Researcher: The target is a DUF4232 domain-containing protein from Streptomycetaceae: MGLRAAAVYVTNCGTSPRKVSGYPLTHVLDEDLNRVEVTVHQGSSITTGIDDPAPTTVELAPGQRATATLVWRNTVTDATVVATTGAFVEITPAKGAPPQLTPMMVDLGNTGKLDVTAWRRSAD

The starting binder is a nanobody: EVQLVESGGGLVQAGGSLRLSCAASGSSFIIFQRGWYRQAPGKQRVVVASIFANAITSYSNSVKGRFTISRDNAKNTVYLQMNSLKPEDTAVYYCWLQMQDIEYYWGQGTQVTVSS

Folding the sequences together gives this model.
Amino acid sequence: MGLRAAAVYVTNCGTSPRKVSGYPLTHVLDEDLNRVEVTVHQGSSITTGIDDPAPTTVELAPGQRATATLVWRNTVTDATVVATTGAFVEITPAKGAPPQLTPMMVDLGNTGKLDVTAWRRSAD
Amino acid sequence: EVQLVESGGGLVQAGGSLRLSCAASGSSFIIFQRGWYRQAPGKQRVVVASIFANAITSYSNSVKGRFTISRDNAKNTVYLQMNSLKPEDTAVYYCWLQMQDIEYYWGQGTQVTVSS
Repeated sequence: MGLRAAAVYVTNCGTSPRKVSGYPLTHVLDEDLNRVEVTVHQGSSITTGIDDPAPTTVELAPGQRATATLVWRNTVTDATVVATTGAFVEITPAKGAPPQLTPMMVDLGNTGKLDVTAWRRSAD
Repeated sequence: EVQLVESGGGLVQAGGSLRLSCAASGSSFIIFQRGWYRQAPGKQRVVVASIFANAITSYSNSVKGRFTISRDNAKNTVYLQMNSLKPEDTAVYYCWLQMQDIEYYWGQGTQVTVSS
């Protein structure tokens, strides 16, 4: 079936409270750090089996973290569309914030589609 | 707390070289990955190069063959050797590191200006 899910995180490593809101800005990169062509959809359109909250503002005290979930399928359903695989996910937690580059195999098949959920508070 | 301090930026003529350094202050800790981003005037901040704990490196196509990322674990420092510099390499260069699997730290940035 090819359903894949992975968590991404942002941690407030500073000394004062910070906020993240909405959906992480998400790009998939290949092993040469080039952006892979993929449609990133806000909210889970692929499955109902994950926590998919409405977007809100999450306040993070120092040391606290937020999480979001990436969801995709690694299926090949159209013989005329080339399969793609990412080696990294680049997450920008909030507008103006520095991006975070996370090693992650994102084996999209030829779906060209990745869902991302809104930020929610994580433990710790 | 981890703090990152970049150095080595400056003004250089096209075809020249610069070596950026980024020292991480703090106690011993496990670094999963570290690297460099850059932000040219009016553009988004983009990744340039990364190096993993196991020394595997990745480079953007715009710098591959010209830039080399390396590290000195004893000094807790990552370097970016930039050769054959072009005016389009003009940017603020930011170092970063990933500690454990989810903690990211960034430096303040160092300006690199390549004149034609």

Where do they meet?

Modeller: The site centres on the target's Pro98 to Pro103 stretch, held by binder Gln33, Tyr37, Trp96, Tyr104 and Trp106. The binder's CDR3 loop also reaches target Tyr9, Thr11, Cys13 and Arg65, while CDR2 and the nearby framework cover target Asp32, Leu33 and Phe88. Numbering is sequential along each chain, with no antibody scheme. All structures and binding effects here are computed, and none has been tested experimentally.

Researcher: With the starting design as the baseline, evaluate mutating binder isoleucine 102 to histidine.

Modeller: It is predicted to underperform the baseline. Ile102, in CDR3, lies against target Tyr9 and Arg65, and its backbone hydrogen-bonds to target Thr11. Histidine is flatter and more polar, but the variant has no reliable pose to show what that changes.

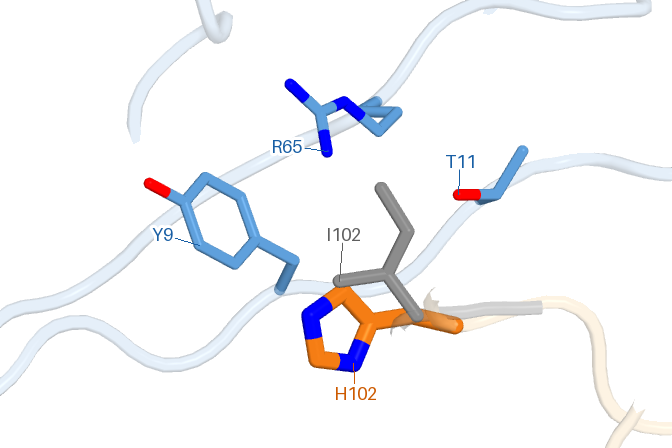
Isoleucine 102 to histidine, with the old side chain gray, the new one orange, and target Tyr9, Thr11 and Arg65 blue. In every panel, a dashed line is a polar contact in that particular model; a bond that most other predictions lack is treated as absent in the text.

Researcher: Is binding preserved, improved or reduced after phenylalanine 29 to serine, isoleucine 56 to lysine and serine 58 to alanine?

Modeller: Reduced, by prediction. Binder Phe29 in CDR1 and Ile56 in CDR2 have no lasting target contact, while Ser58 in CDR2 rests on target Leu33. The variant's placement is uncertain, and no single mutation can be blamed.

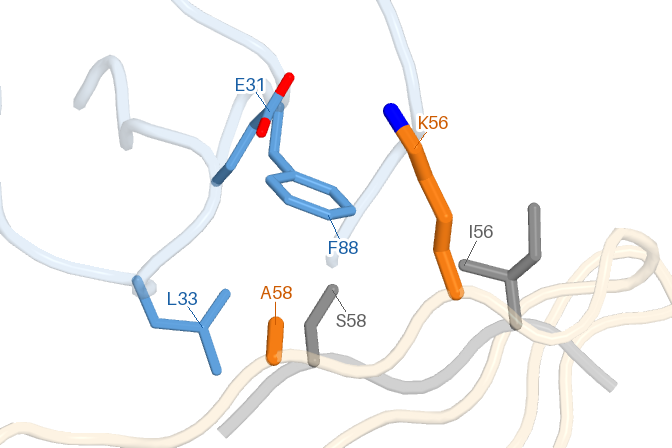
Serine 58 to alanine and isoleucine 56 to lysine, with target Glu31, Leu33 and Phe88.

Researcher: How would you describe the impact of tyrosine 59 to tryptophan?

Modeller: Most likely negative, as modelled. This CDR2 tyrosine only grazes target Asp32 and Leu33. The larger ring may be awkward beside that loop, though there is no dependable structure to confirm it.

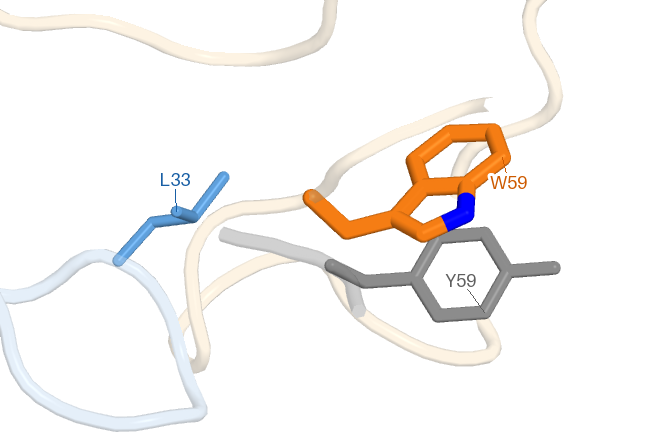
Tyrosine 59 to tryptophan, beside target Leu33.

Researcher: Can I order aspartate 101 to serine without worrying about losing binding?

Modeller: No, on this baseline binding is expected to drop. The mutation removes a negative charge from CDR3, but binder Asp101 has no consistent target partner and the variant cannot be placed reliably. The contacts don't explain the loss.

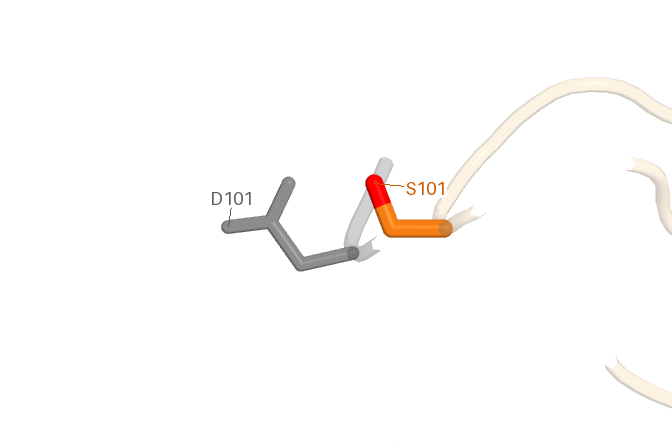
Aspartate 101 to serine, with no target residue close enough to draw.

Researcher: Is glutamate 103 to threonine better, worse or the same as the baseline?

Modeller: Worse, the predictions say. Glu103 in CDR3 leans on target Cys13. A shorter, branched threonine might not reach as well, although its position is unresolved. The starting design remains the baseline.

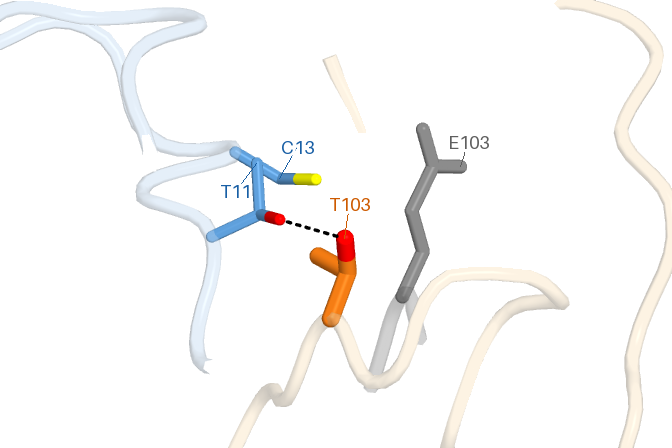
Glutamate 103 to threonine, with target Thr11 and Cys13.

Researcher: Following glutamine 33 to alanine and isoleucine 102 to histidine, how does the binder compare?

Modeller: It is predicted to bind worse, with no clear pose. Gln33 in CDR1 hydrogen-bonds to the backbone of target Leu101 and touches target Pro103. Alanine's side chain cannot make that bond, but the histidine alone also loses ground, so alanine's share is unknown.

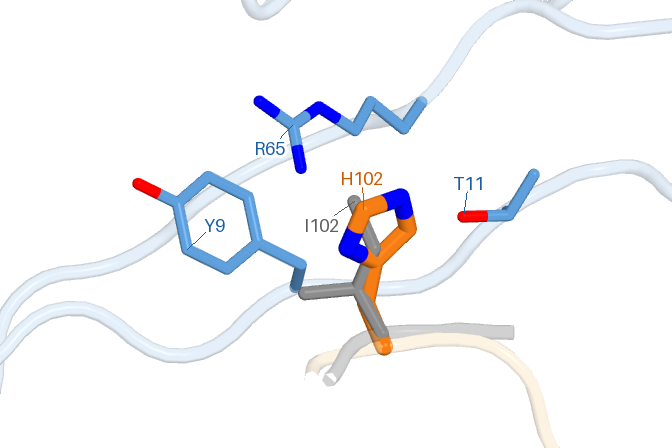
Isoleucine 102 to histidine, near target Tyr9, Thr11 and Arg65.

Researcher: Evaluate phenylalanine 32 to lysine, serine 58 to alanine and isoleucine 102 to histidine together.

Modeller: This variant is predicted to outperform the baseline, and replaces it. Binder Ala58 keeps the contact with target Leu33, a natural partner for a methyl group. Binder His102 stays on target Tyr9 but gives up Arg65 and the bond to Thr11, which now pairs with the backbone of binder Asp101. Lys32 in CDR1, like the phenylalanine, makes no stable contact. The alanine and histidine both appear in earlier losing steps, so the gain may depend on the lysine or on the combination.

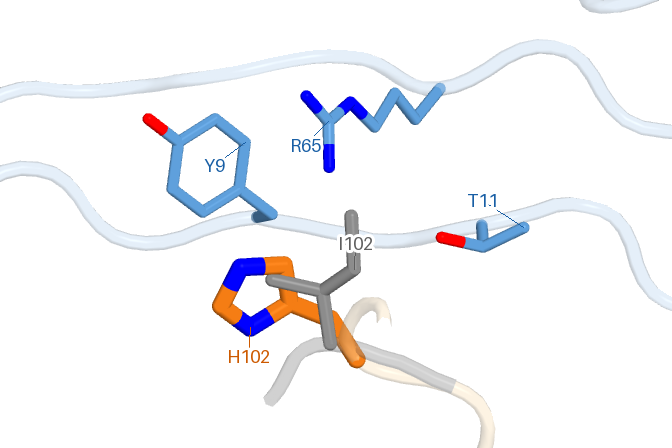
Isoleucine 102 to histidine, shown with target Tyr9, Thr11 and Arg65.

Researcher: On that baseline, is binding preserved, improved or reduced by alanine 58 to leucine?

Modeller: Greatly reduced, by prediction. Binder Ala58 already sits against target Leu33, and the leucine variant finds no convincing pose. Both side chains are nonpolar, so I infer that space is the limit.

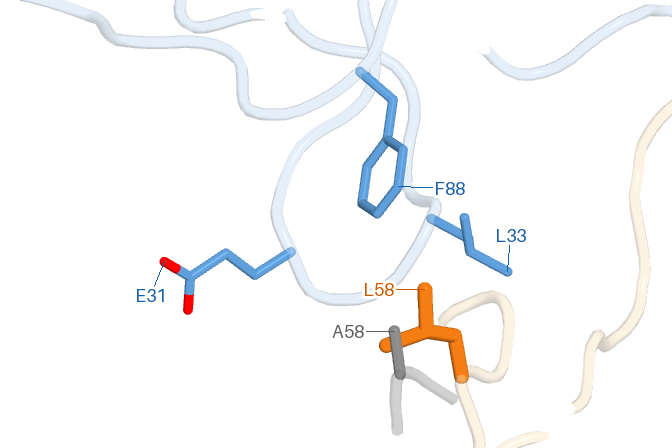
Alanine 58 to leucine, with target Glu31, Leu33 and Phe88.

Researcher: What is the impact of tryptophan 96 to proline with aspartate 101 to asparagine?

Modeller: Strongly negative, as modelled. In CDR3, Trp96 covers target Leu101 and the Asp101 backbone bonds to target Thr11. Proline removes a broad nonpolar surface and can distort a strand, making it the likelier cause. However, the mutations aren't separated, and the new contacts are unknown.

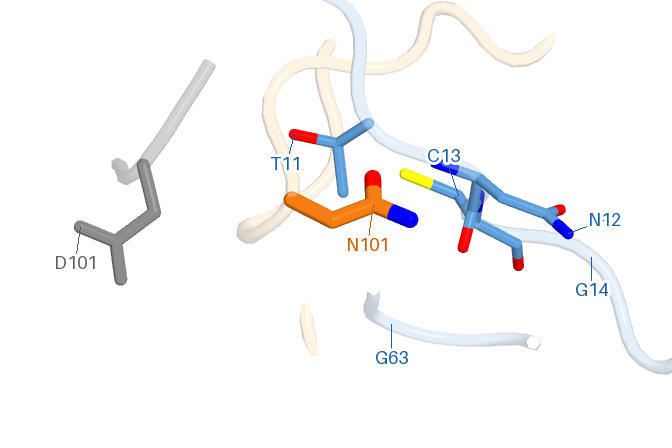
Aspartate 101 to asparagine, laid onto the earlier design's pose near target Thr11, Asn12 and Cys13.

Researcher: Can I safely order aspartate 101 to tyrosine, tyrosine 104 to glycine and tyrosine 105 to histidine?

Modeller: No, predicted binding falls sharply. Binder Tyr104 lies along target Gln100 and Leu101, hydrogen-bonding to the Leu101 backbone and to Thr102. Binder Tyr105 meets target Cys13, and binder Asp101 bonds to target Thr11. Glycine removes a central ring and loosens CDR3, which plausibly hurts, but with three mutations and no settled pose that remains an inference.

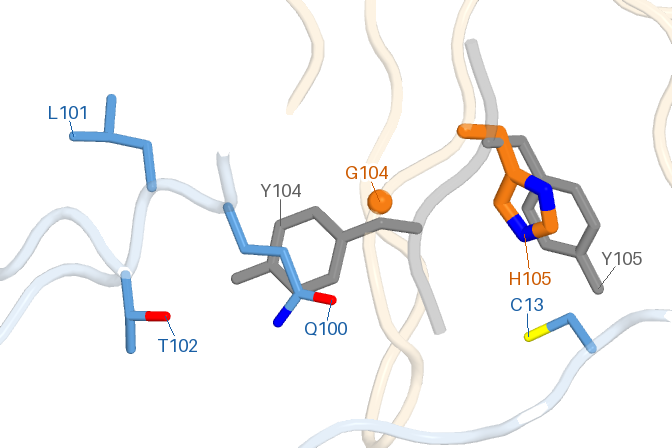
Tyrosine 104 to glycine and tyrosine 105 to histidine, laid onto the earlier design's pose with target Cys13, Gln100, Leu101 and Thr102.

Researcher: Is aspartate 101 to glutamate better, worse or the same?

Modeller: About the same in the predictions, so the baseline stays. Glutamate keeps the charge and adds length, but loses the backbone bond to target Thr11 and finds no regular partner. That bond seems dispensable at this binder position.

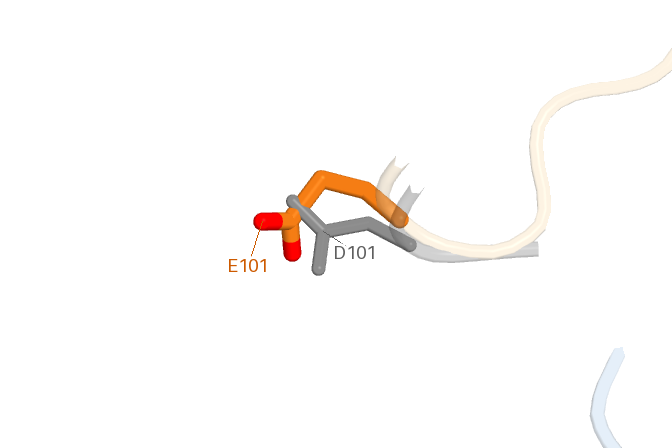
Aspartate 101 to glutamate, with no target residue near enough to draw.

Researcher: How does the binder compare after phenylalanine 52 to tyrosine, tyrosine 59 to lysine and aspartate 101 to glutamine?

Modeller: It is expected to bind far worse. Phe52 in CDR2 nestles against target Phe88 and Pro103, binder Tyr59 brushes target Asp32 and Leu33, and binder Asp101 bonds to target Thr11. An added hydroxyl might crowd the nonpolar Phe88 patch, but the variant has no trustworthy pose, and either other mutation could contribute.

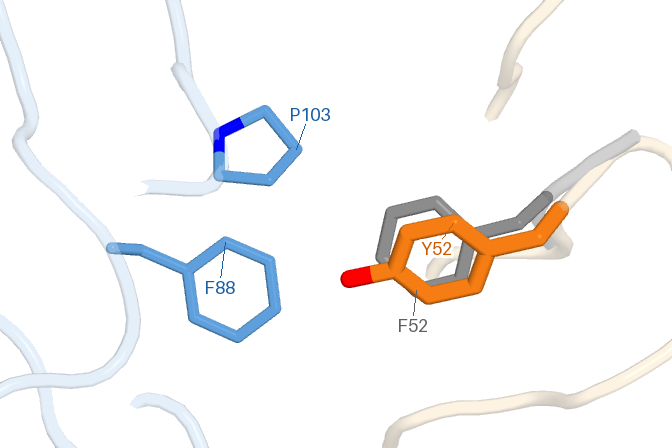
Phenylalanine 52 to tyrosine, with target Phe88 and Pro103.

Researcher: Evaluate phenylalanine 52 to aspartate, tyrosine 59 to glutamate and tyrosine 104 to leucine.

Modeller: It is predicted to underperform the baseline by a wide margin. Three binder rings go at once. Negative charges would arrive beside the target's nonpolar Phe88 and acidic Asp32, and leucine lacks tyrosine's ring and hydroxyl for the surface around target Leu101. Each could hurt, and the poorly defined complex doesn't distinguish them.

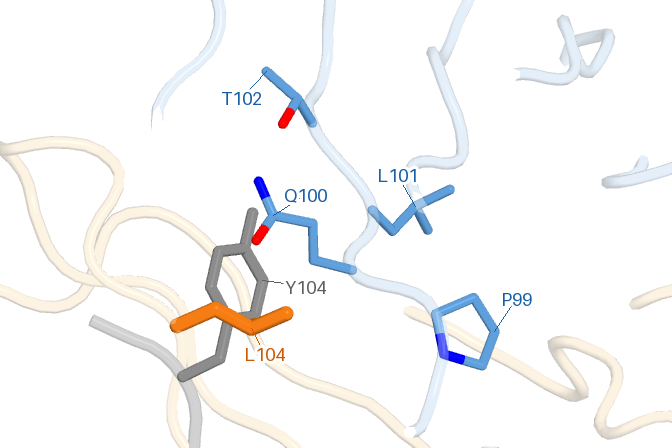
Tyrosine 104 to leucine, with target Pro99, Gln100, Leu101 and Thr102.

Researcher: Is binding preserved, improved or reduced by aspartate 101 to serine on the present baseline?

Modeller: Improved, by prediction, and the serine is carried forward. Binder Ser101 trades the backbone bond to target Thr11 for a light touch on Arg65. Elsewhere, binder Lys32 now meets target Pro103, and binder Tyr37 reaches target Leu101. A small neutral residue may let the binder settle against the central stretch. The same mutation loses on the starting design, so its benefit appears to depend on the mutations adopted since.

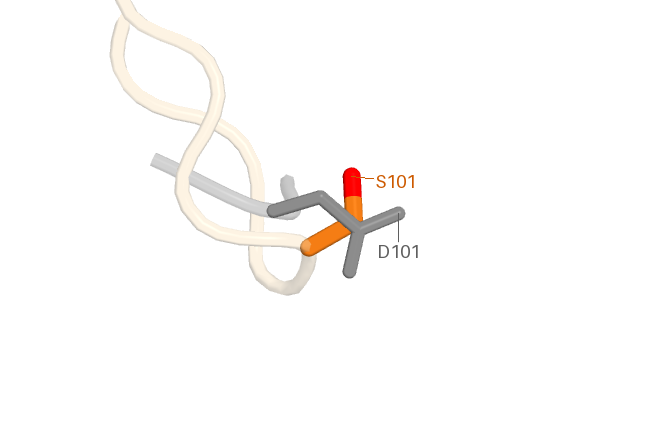
Aspartate 101 to serine, with no target residue within drawing range.

Researcher: How would you describe the impact of phenylalanine 52 to threonine with isoleucine 56 to lysine?

Modeller: Most likely positive, as modelled, and both join the baseline. Binder Thr52 gives up the ring's contacts with target Phe88 and Pro103. Binder Lys56 just reaches target Glu31, where isoleucine had no partner, and framework Asn61 gains a hydrogen bond to target Asn34. Charge attraction or a shift of CDR2 toward that acidic loop may help. Neither mutation can take sole credit, but the ring is dispensable in this pairing.

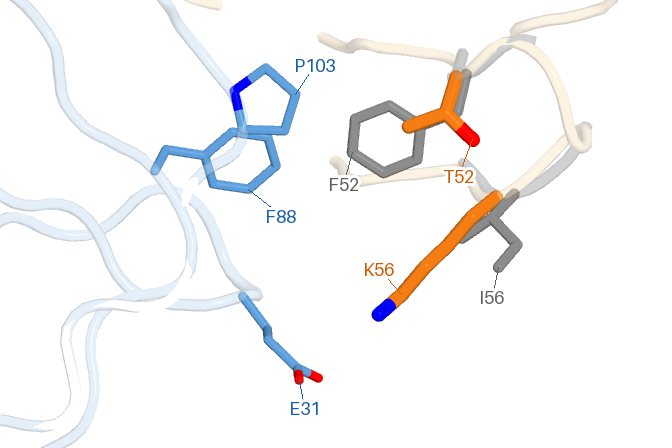
Phenylalanine 52 to threonine and isoleucine 56 to lysine, with target Glu31, Phe88 and Pro103.

Researcher: Can I order glutamate 103 to tryptophan and expect to keep binding?

Modeller: No, a steep drop is predicted. Binder Glu103 now lies across target Thr11 and Cys13, and the tryptophan variant has no reliable placement. Since threonine also loses earlier, the spot may prefer a slender, flexible side chain, or the charge itself.

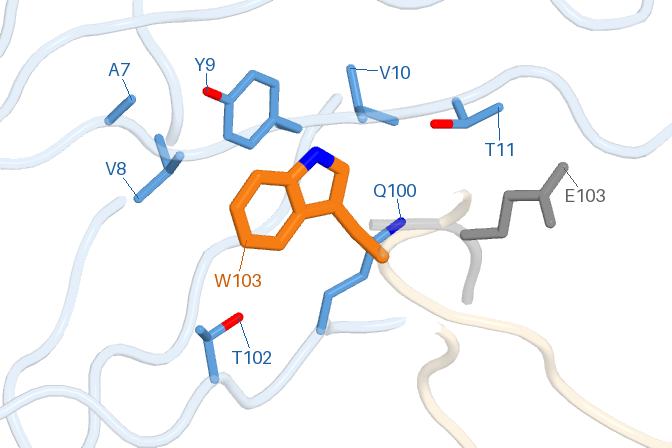
Glutamate 103 to tryptophan, laid onto the earlier design's pose near target Tyr9, Thr11, Gln100 and Thr102.

Researcher: Is the combination of serine 101 to aspartate, glutamate 103 to arginine and tyrosine 104 to leucine better, worse or the same?

Modeller: Far worse, the predictions say. In this baseline, binder Ser101 makes a backbone hydrogen bond to target Arg65. The step undoes that favorable serine, reverses the charge beside target Thr11 and Cys13, and removes the ring over target Gln100 and Leu101. No clear pose emerges, and all three may contribute.

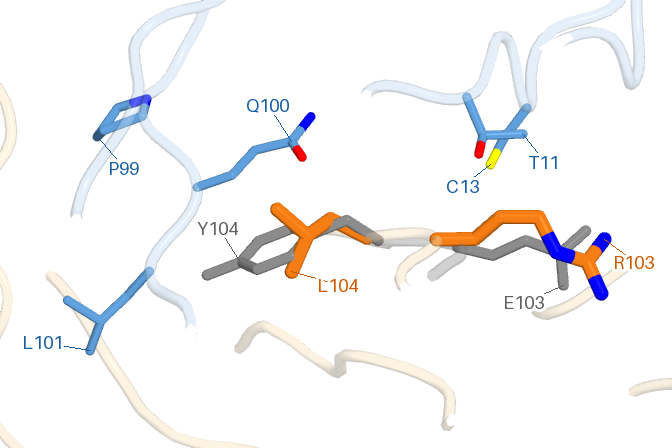
Tyrosine 104 to leucine and glutamate 103 to arginine, laid onto the earlier design's pose with target Thr11, Cys13, Gln100 and Leu101.

Researcher: Following alanine 58 to glutamate, histidine 102 to arginine and tyrosine 105 to histidine, how does the binder compare?

Modeller: It is predicted to bind much worse, so the baseline stands. Binder Ala58 now fits against target Leu33 and Phe88, binder His102 touches target Tyr9 with a backbone bond to Thr11, and binder Tyr105 covers target Cys13. Glutamate would put bulk and charge into a nonpolar spot, and arginine might repel target Arg65. Without a dependable pose, these are only possibilities.

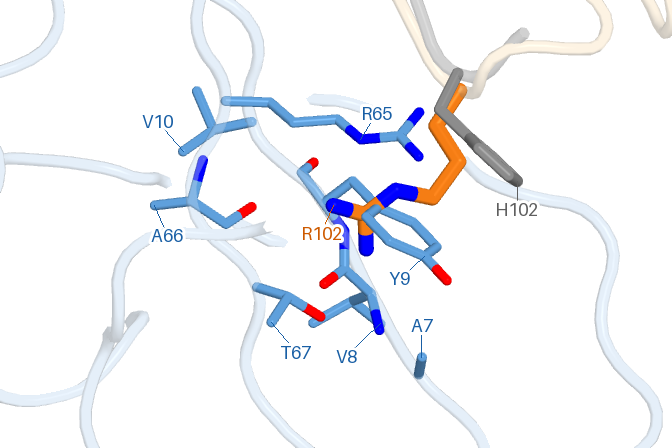
Histidine 102 to arginine, laid onto the earlier design's pose near target Tyr9, Arg65 and Thr67.

Researcher: Which design comes out best overall?

Modeller: The one carrying Lys32, Thr52, Lys56, Ala58, Ser101 and His102: EVQLVESGGGLVQAGGSLRLSCAASGSSFIIKQRGWYRQAPGKQRVVVASITANAKTAYSNSVKGRFTISRDNAKNTVYLQMNSLKPEDTAVYYCWLQMQSHEYYWGQGTQVTVSS

It is predicted to bind far better than the starting design, with moderate confidence in the modelled interface.

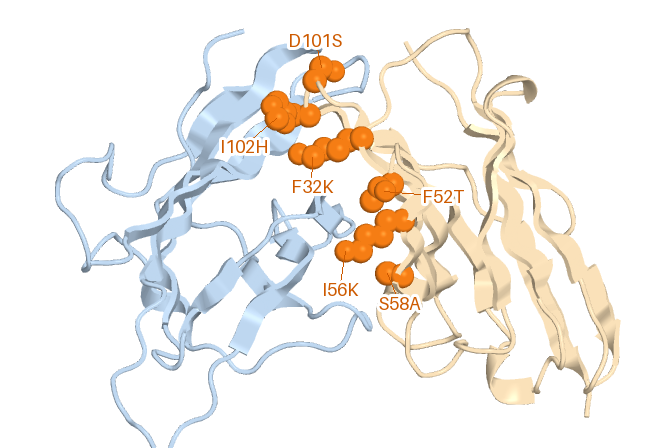
The whole final complex, with the target pale blue, the binder pale orange and side chains that differ from the start as orange spheres.

Researcher: What does this target want from a binder?

Modeller: The predictions favor aromatic cover over target Pro98 to Leu101, supplied by binder Tyr37, Trp96, Tyr104 and Trp106. Polar contacts surround it: binder Gln33 to the target's Leu101 backbone, binder Gln98 to target Thr102, and binder Tyr37 to target Glu90. Along target Tyr9, Thr11, Cys13 and Arg65, they favor a CDR3 with small Ser101, His102, flexible Glu103 and aromatic Tyr105. At the target's Glu31 to Asn34 loop, they favor a small binder residue at 58 and nonpolar Val47 against target Leu33, with binder Asn61 bonding to target Asn34 and binder Lys64 forming a salt bridge with target Asp32. Binder Thr52 and Lys56 are favored as a pair.

They disfavor bulk at binder position 58, tryptophan at 59, and threonine or tryptophan at 103. Replacing binder Gln33, Trp96 or Tyr104 also looks risky, though that evidence comes only from combined mutations. Context matters too: Ser101 and His102 each lose alone on the starting design, and the predictions favor them only alongside other mutations.